The surface this antibody Fv covers is a stretch of beta strands and adjoining loops on an exo-alpha-sialidase from Bacteroidales. It offers a hydrophobic patch, exposed backbone and scattered charges. Every structure and every effect on binding here comes from computation, not experiment.

Target sequence: MPTMVSSGRELICISQKDAHHLDYSTNDGRTWTPRYANSSYGTFLDLLYYGQELLAITSKGLYYSTNDGRTWTPRFTGTTYGDFLTLVNGGKELLAQTSKGLYYSTNEGRTWIKRP

Starting design: VH: QVQLVQSGAEVKKPGSSVKVSCKASGGNFRKYAIGWVRQAPGQGLEWMGVIITVFRSADYPQRFQGRVTITADESTATAYMELRSLRSDDTAVYYCARENLSSSRGSNKFYWGQGTLVTVSS VL: DIQMTQSPSSLSASVGDRVTITCRASDMIGNYLNWYQHKPGEAPKLLIYSARRLETGVPSRFSGSGSGTDFTLTINNLQPEDFATYYCQQFYDLLSSFGGGTKVEIK

A model of the two together, with the target as the first chain:
């Protein structure tokens, strides 16, 4: 199953056909329509709704969208924390598994602290 | 949809340990948080700890530090809670509870196992 | 640790009554609050999630309100099956905590 998230009205997934793309569904995944069909941000690896934003790990870094994946803005694209692998919603903290270990953020992924 | 099935009731002696299992079927086990909760007779609900399954990272309230170990096995989609140095006041029903951390807007529900009675007596 | 102060600890009411139960958090928890009904011999049953959202299959006589630190569970038109203990739960931290519970007894 592809990585999939819900906006409440829609399911949004990383396209099974091309991981540079996102698709959405308004009928519980029965049919899918392109949401993002560009290659500007590399391949999508993970998606997560956190607070008011849709976050994505891509091959080019951590990005966010305020319009359900239609457009994307860099959140963090450096190498300080290693490669981001998985995002989970920790409630008051955003949590990430990276190639360098487990990290948390209290500011929506702008900066990260390594867990001991 | 998601079912949490716990291991059966146990009778233990003081000073021993108990390990309760919680098998989660359905969903994406990798992005779960599995918490453990107990209720002793006449008492309220009490959190014992939590694990983020993909990270295998567990956290515990101070009163359980050093006595509780929570683990997860992704290959069997099973979480475990081990309570050591059992005392008679550890007699309780133990529940596992699951939160999905893959997140969708506004949907932070918990799903519960059926409970496991642990009786500590000589 | 975030402490949840729940009141009252118990109450008695008649069928048809409106009852209210409150929880106060020691820190801002936004809408990261659930309400549960708990009967002896059963797992806790989710009633309200995200402070105000009614769980599927739960009667509309249950409602939740509040945000931040102060939260209320309301039961309108109390029914015999509503005799139970009710708990609030914060999950703003992954390491969660419960209120002390409110035992609702029918006169």

Binder residues carry VH or VL, and all others belong to the target. Numbering runs sequentially along each chain, without an antibody scheme. Each step starts from the best design so far.

How is the favourability of binding affected by VH V54->F, VH L101->I and VH R105->N?

Result: It is predicted to fall sharply. Beforehand, VH V54 grazes Q97, VH L101 holds V88 and the N89 backbone, and VH R105 reaches S6, Y49 and D68. The variant cannot be placed reliably, so no single swap can be blamed. The starting design stays.

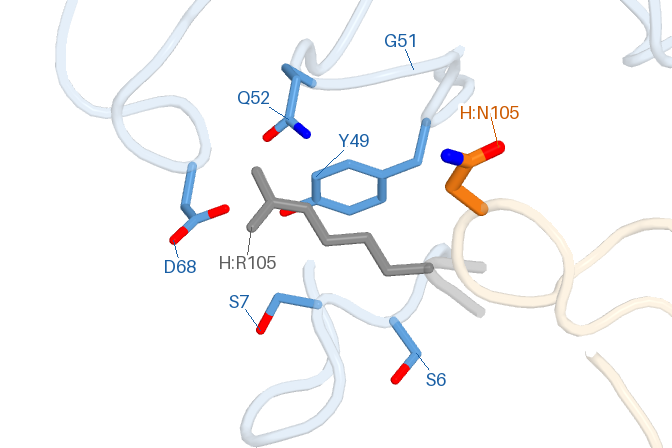
VH R105->N overlaid on the earlier pose near S6, Y49 and D68, with the old side chain gray, the new one orange and target residues blue. Dashes in these pictures mark polar contacts in a single prediction; the text counts only contacts that most of the models share.

Suppose VH R105->N is introduced alone. What happens to binding?

Result: It is predicted to improve, and the swap is kept. The arginine has a backbone hydrogen bond with S6, lies against Y49 and forms a salt bridge with D68. Asparagine instead hydrogen-bonds to N89 and the G51 backbone. A short amide may suit this position better, even at the cost of a charge pair.

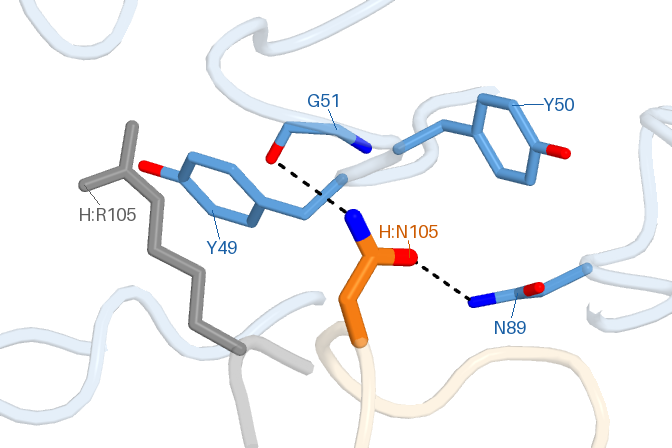
VH R105->N near Y49, G51 and N89, with the old binder overlaid on the new pose.

Does binding survive VL Y32->N and VL L94->N intact?

Result: No, predicted binding weakens greatly. VL Y32 rests against G91 and VL L94 against G90, but with the asparagines no dependable arrangement emerges. Glycines leave backbone exposed, which small polar side chains may cover poorly. Neither swap is kept.

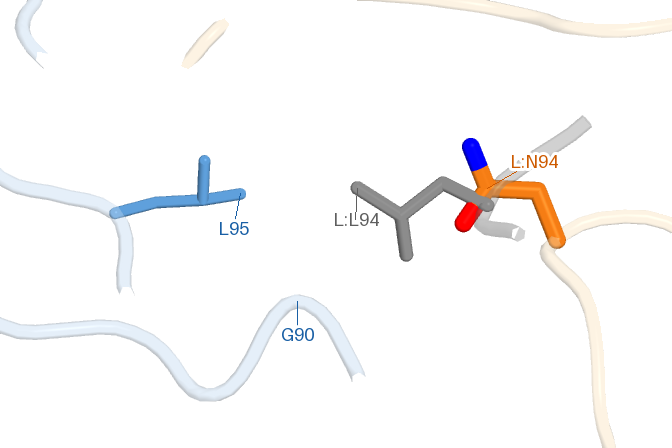
VL L94->N beside G90 and L95.

How does binding respond to VH S102->H with VL L94->Y?

Result: Its computed favourability drops steeply, and both are discarded. VH S102 only brushes V5 and L48, while VL L94 covers G90. Both replacements are bulkier, so crowding is possible, but the modelled complex is too uncertain to show it.

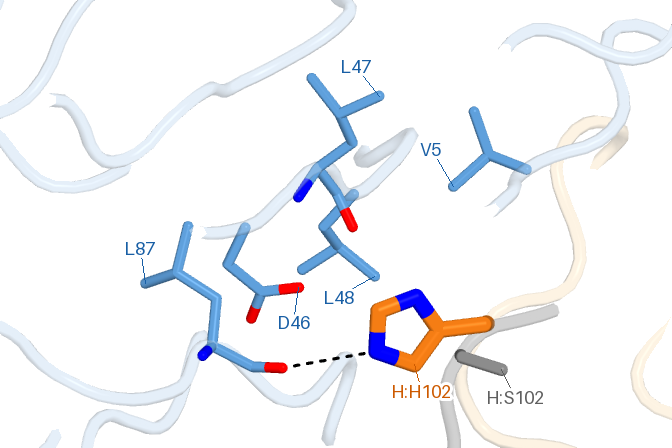
VH S102->H near V5, D46 and L48.

Suppose we make VH F55->I. What becomes of binding?

Result: It is expected to weaken greatly, so phenylalanine stays. This CDR-H2 ring sits against V88, L95, A96, Q97 and L102, a largely hydrophobic patch. Isoleucine is also hydrophobic, yet gives no trustworthy placement. The patch seems to need the ring's size and shape as well as its nonpolar character.

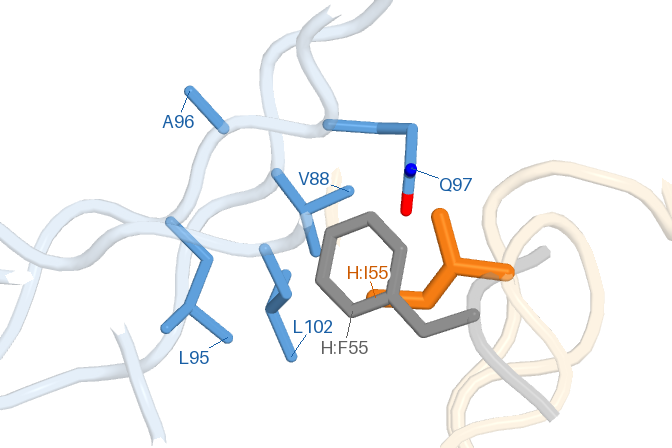
VH F55->I among V88, L95, A96, Q97 and L102.

Does binding hold up under VH S107->N and VL L94->K?

Result: Yes, it is predicted to improve, and both are carried forward. VH position 107 has no lasting target contact before or after, and the VL lysine lies against G90 as the leucine did. These contacts do not explain the gain.

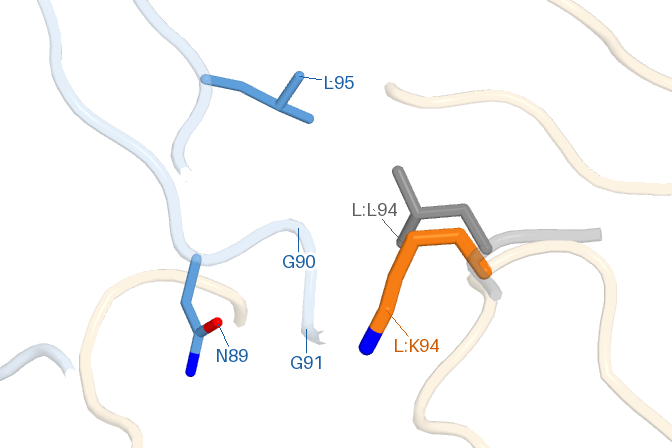
VL L94->K near N89, G90 and G91.

What do VH E99->R, VH S103->N and VH S104->R do to the favourability of binding?

Result: It rises in the model, and all three CDR-H3 swaps are kept. The serines by now only skim the target. VH N103 nestles against S6 and hydrogen-bonds to its backbone. VH R104 bonds to the backbone of S6 and S7, leans on S7 and Y49, and forms a salt bridge with D68, much as VH R105 once did. VH position 99 makes no steady contact either way.

Elsewhere, VH K31 gains a bond to the L47 backbone and VH S102 to the Y49 backbone, while VH K31 leaves T86 and V88 and VH R30 loses its bond to Q97. Re-engaging S6 and D68 plausibly helps, though no swap is isolated.

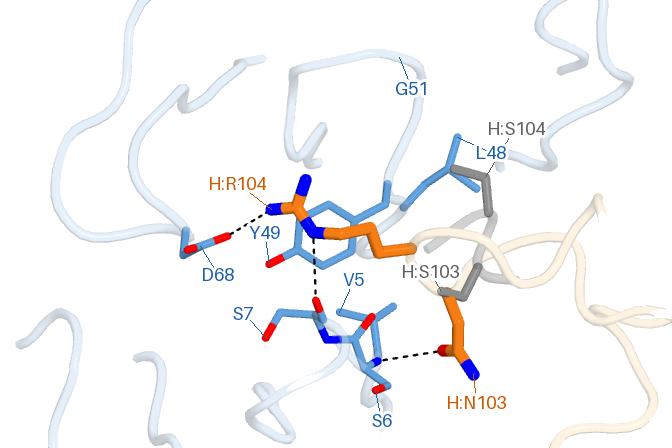
VH S104->R and VH S103->N near S6, S7, Y49 and D68.

Suppose VH K31->M and VH L101->Y go in together. How does binding fare?

Result: It is predicted to be far weaker, and neither is kept. VH K31 pairs with D46 and bonds to the backbone of L47 and L87, which methionine's side chain cannot do. Tyrosine adds bulk where VH L101 meets V88. With no reliable structure, either could be responsible.

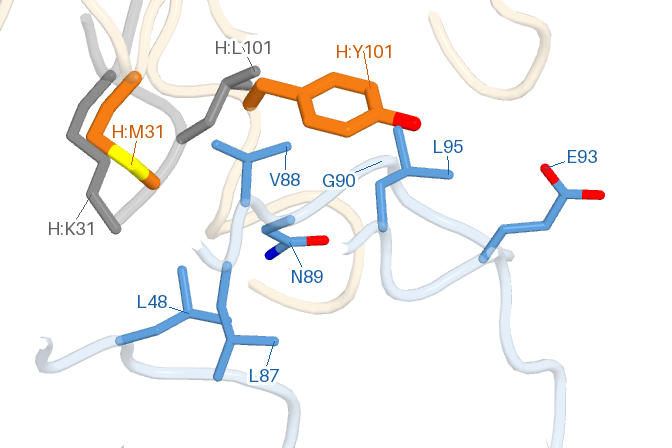
VH L101->Y and VH K31->M overlaid on the earlier pose near L87, V88 and N89.

Does binding withstand VH R104->S, VH N107->S and VL K94->L?

Result: No, modelled binding falls far, and the reversions are dropped. Serine at VH 104 gives up S6, S7 and D68 and only skims Y49, Y50 and N89. VH N107, which now hydrogen-bonds to N89, loses that bond as serine. VL L94 restores contact with G90, which the lysine has left, and VH K31 regains V88. The CDR-H3 losses apparently outweigh these gains.

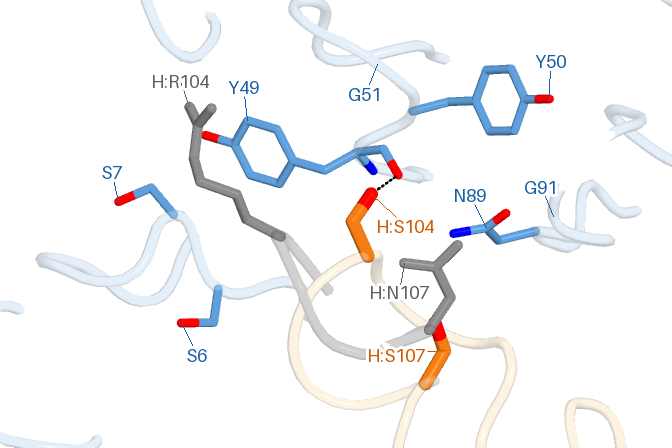
VH R104->S and VH N107->S near S6, Y49 and N89.

How is binding affected by VH F55->E?

Result: Its predicted favourability plunges, and the swap is rejected. Glutamate finds a salt bridge with R115, but keeps only L95 from the ring's patch and sits near the like-charged E93. The backbone bond from VH L101 to N89 and the salt bridge from VL D93 to K92 also disappear. A new charge pair seems poor compensation for hydrophobic burial.

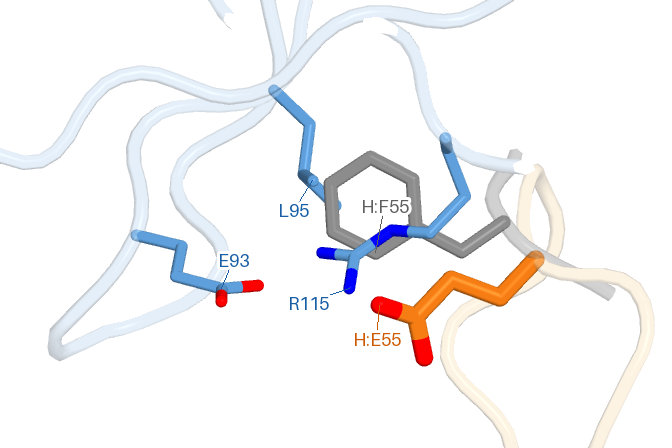
VH F55->E near E93, L95 and R115, with the old binder overlaid on the new pose.

Suppose VH K31->M is made by itself. What happens to binding?

Result: It is expected to weaken severely, so lysine stays. This CDR-H1 swap alone leaves the complex without a convincing arrangement. Methionine is similar in length, which suggests that what matters is lysine's charged tip, serving both D46 and the backbone of L47 and L87.

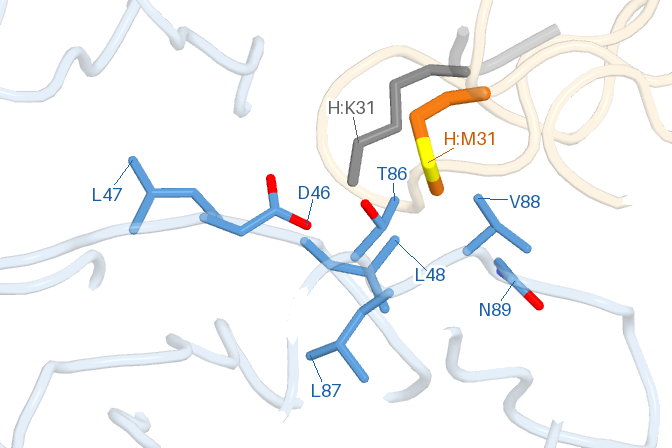
VH K31->M overlaid on the earlier pose near D46, L47 and L87.

Does binding come through VL D93->W intact?

Result: Yes, predicted binding is about the same. The CDR-L3 aspartate's salt bridge with K92 gives way to tryptophan lying against K92 and E93, apparently an even trade. With no clear gain, aspartate remains.

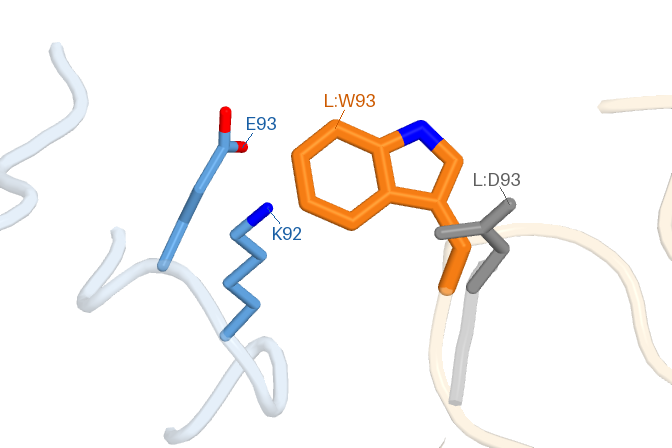
VL D93->W beside K92 and E93.

How does favourability change with VH F55->V, VH N103->I and VL Y32->F?

Result: It is computed to drop heavily, and none is kept. Valine is much smaller than the ring on the hydrophobic patch, isoleucine lacks the amide that bonds to S6, and VL Y32 only grazes G91 and K92 beforehand. The variant has no dependable placement. Earlier results make VH F55->V a suspect, without isolating it.

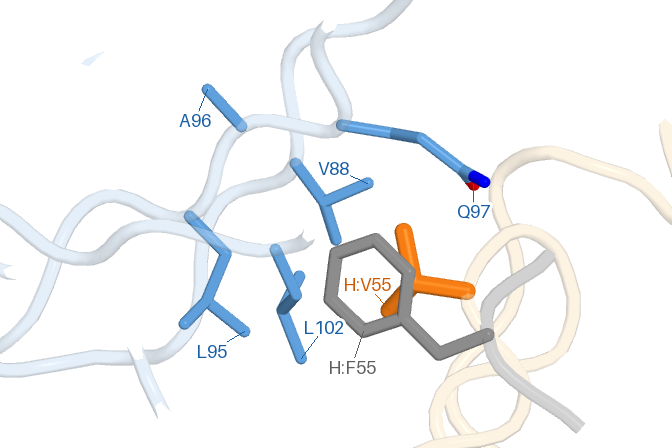
VH F55->V among V88, L95, Q97 and L102.

Suppose we combine VH V54->F and VH S102->H. Where does that leave binding?

Result: Much weaker, the model predicts, so both are set aside. VH F54 adds Q97 to its T86 contact. VH H102 bonds to D46 and the L47 backbone, but the backbone bond to Y49 goes. Despite further gains at N89, G91 and K92, VH K31 loses its bonds to L47 and L87, and VH N103 its bond to S6. The histidine may be competing for the lysine's site.

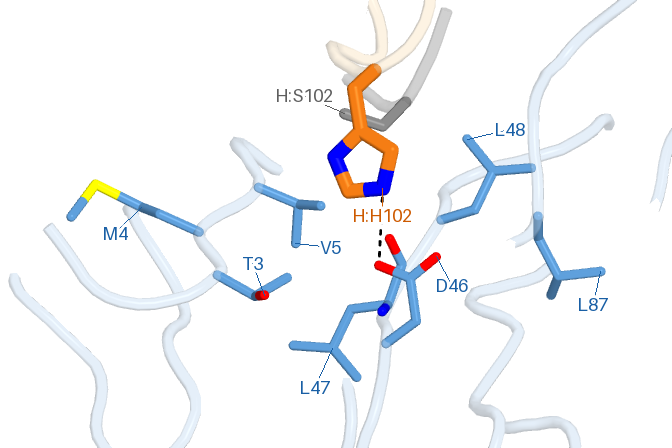
VH S102->H near D46, L47, L48 and L87.

Does binding tolerate VH F55->Y, VH L101->G and VH R104->L?

Result: No, it is predicted to weaken greatly, and all are discarded. Tyrosine keeps L95 and L102 but trades V88, A96 and Q97 for R115 and a bond to the Y103 backbone. Glycine loses V88 and the N89 backbone bond. Leucine keeps contact with S6, S7 and Y49 but cannot pair with D68. Any of these losses could contribute, despite new contacts nearby at L95 and Q97.

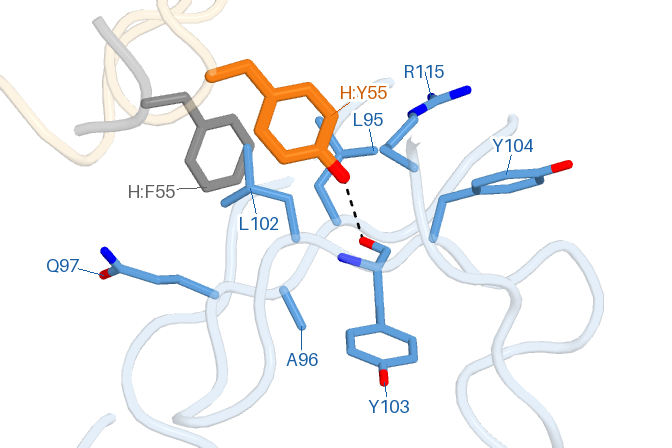
VH F55->Y near L95, L102, Y103 and R115.

What is the effect on binding of VL Y92->L with VL D93->H?

Result: Its modelled favourability falls sharply, and neither is kept. Leucine still lies against K92, but histidine loses the salt bridge and merely brushes E93, and the binder shifts on the target. Since VL D93->W loses that bridge harmlessly, the cause may be the missing tyrosine ring or histidine's lack of compensating contact.

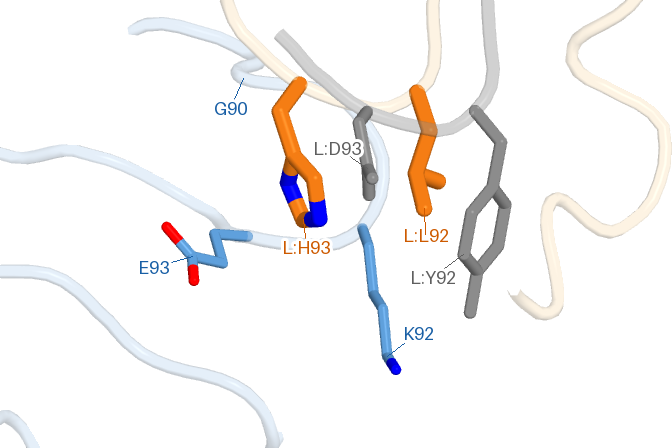
VL Y92->L and VL D93->H near G90, K92 and E93.

Suppose VH Y32->S and VL K94->L are introduced. What happens to binding?

Result: It is predicted to improve, and both are kept. VH position 32 has no steady target contact either way, while VL L94 recovers G90. VH K31 also settles against T86 and V88, and VL Y92 gains a backbone bond with K92. Each swap may help seat nearby residues, but their shares cannot be separated.

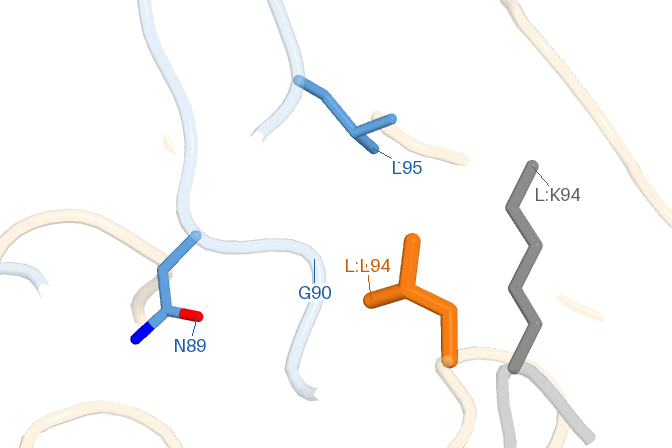
VL K94->L near N89, G90 and L95.

This design is the best overall, with predicted binding far better than at the start. It carries VH Y32->S, VH E99->R, VH S103->N, VH S104->R, VH R105->N and VH S107->N, while VL is back to its starting sequence.

Final design: VH: QVQLVQSGAEVKKPGSSVKVSCKASGGNFRKSAIGWVRQAPGQGLEWMGVIITVFRSADYPQRFQGRVTITADESTATAYMELRSLRSDDTAVYYCARRNLSNRNGNNKFYWGQGTLVTVSS VL: DIQMTQSPSSLSASVGDRVTITCRASDMIGNYLNWYQHKPGEAPKLLIYSARRLETGVPSRFSGSGSGTDFTLTINNLQPEDFATYYCQQFYDLLSSFGGGTKVEIK

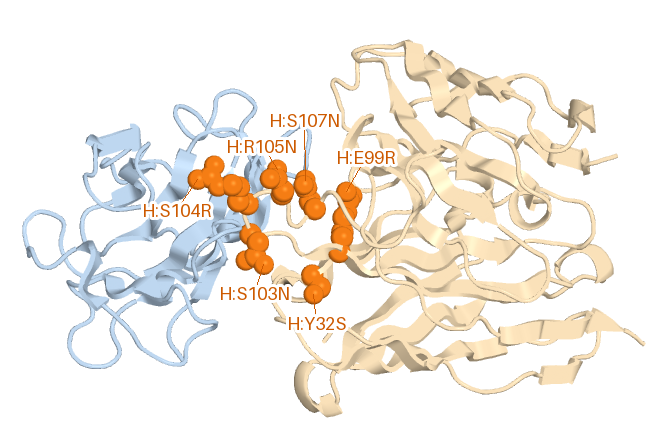
The whole final complex, with the target pale blue, the binder pale orange and side chains that differ from the start as orange spheres.

So what does this target want from a binder? The predictions most clearly favour phenylalanine at VH 55, on the patch around V88, L95 and L102, and lysine at VH 31, facing D46 and the L87 backbone. In CDR-H3 they favour asparagine over arginine at VH 105. On the evidence of combined swaps, they also favour VH L101 against V88, a small VH S102 bonded to the Y49 backbone, an amide at VH 103 for S6, and arginine at VH 104 reaching D68. Along the G90 to K92 loop, the favoured design uses an aromatic VL Y92 and a nonpolar VL L94, while VL 93 accepts either aspartate's charge or tryptophan's broad face.

The predictions argue against shrinking or charging VH 55, removing the charge at VH 31, and probably enlarging VH 102. Above all, they caution against buying new contacts at the expense of those made by VH K31 and VH F55.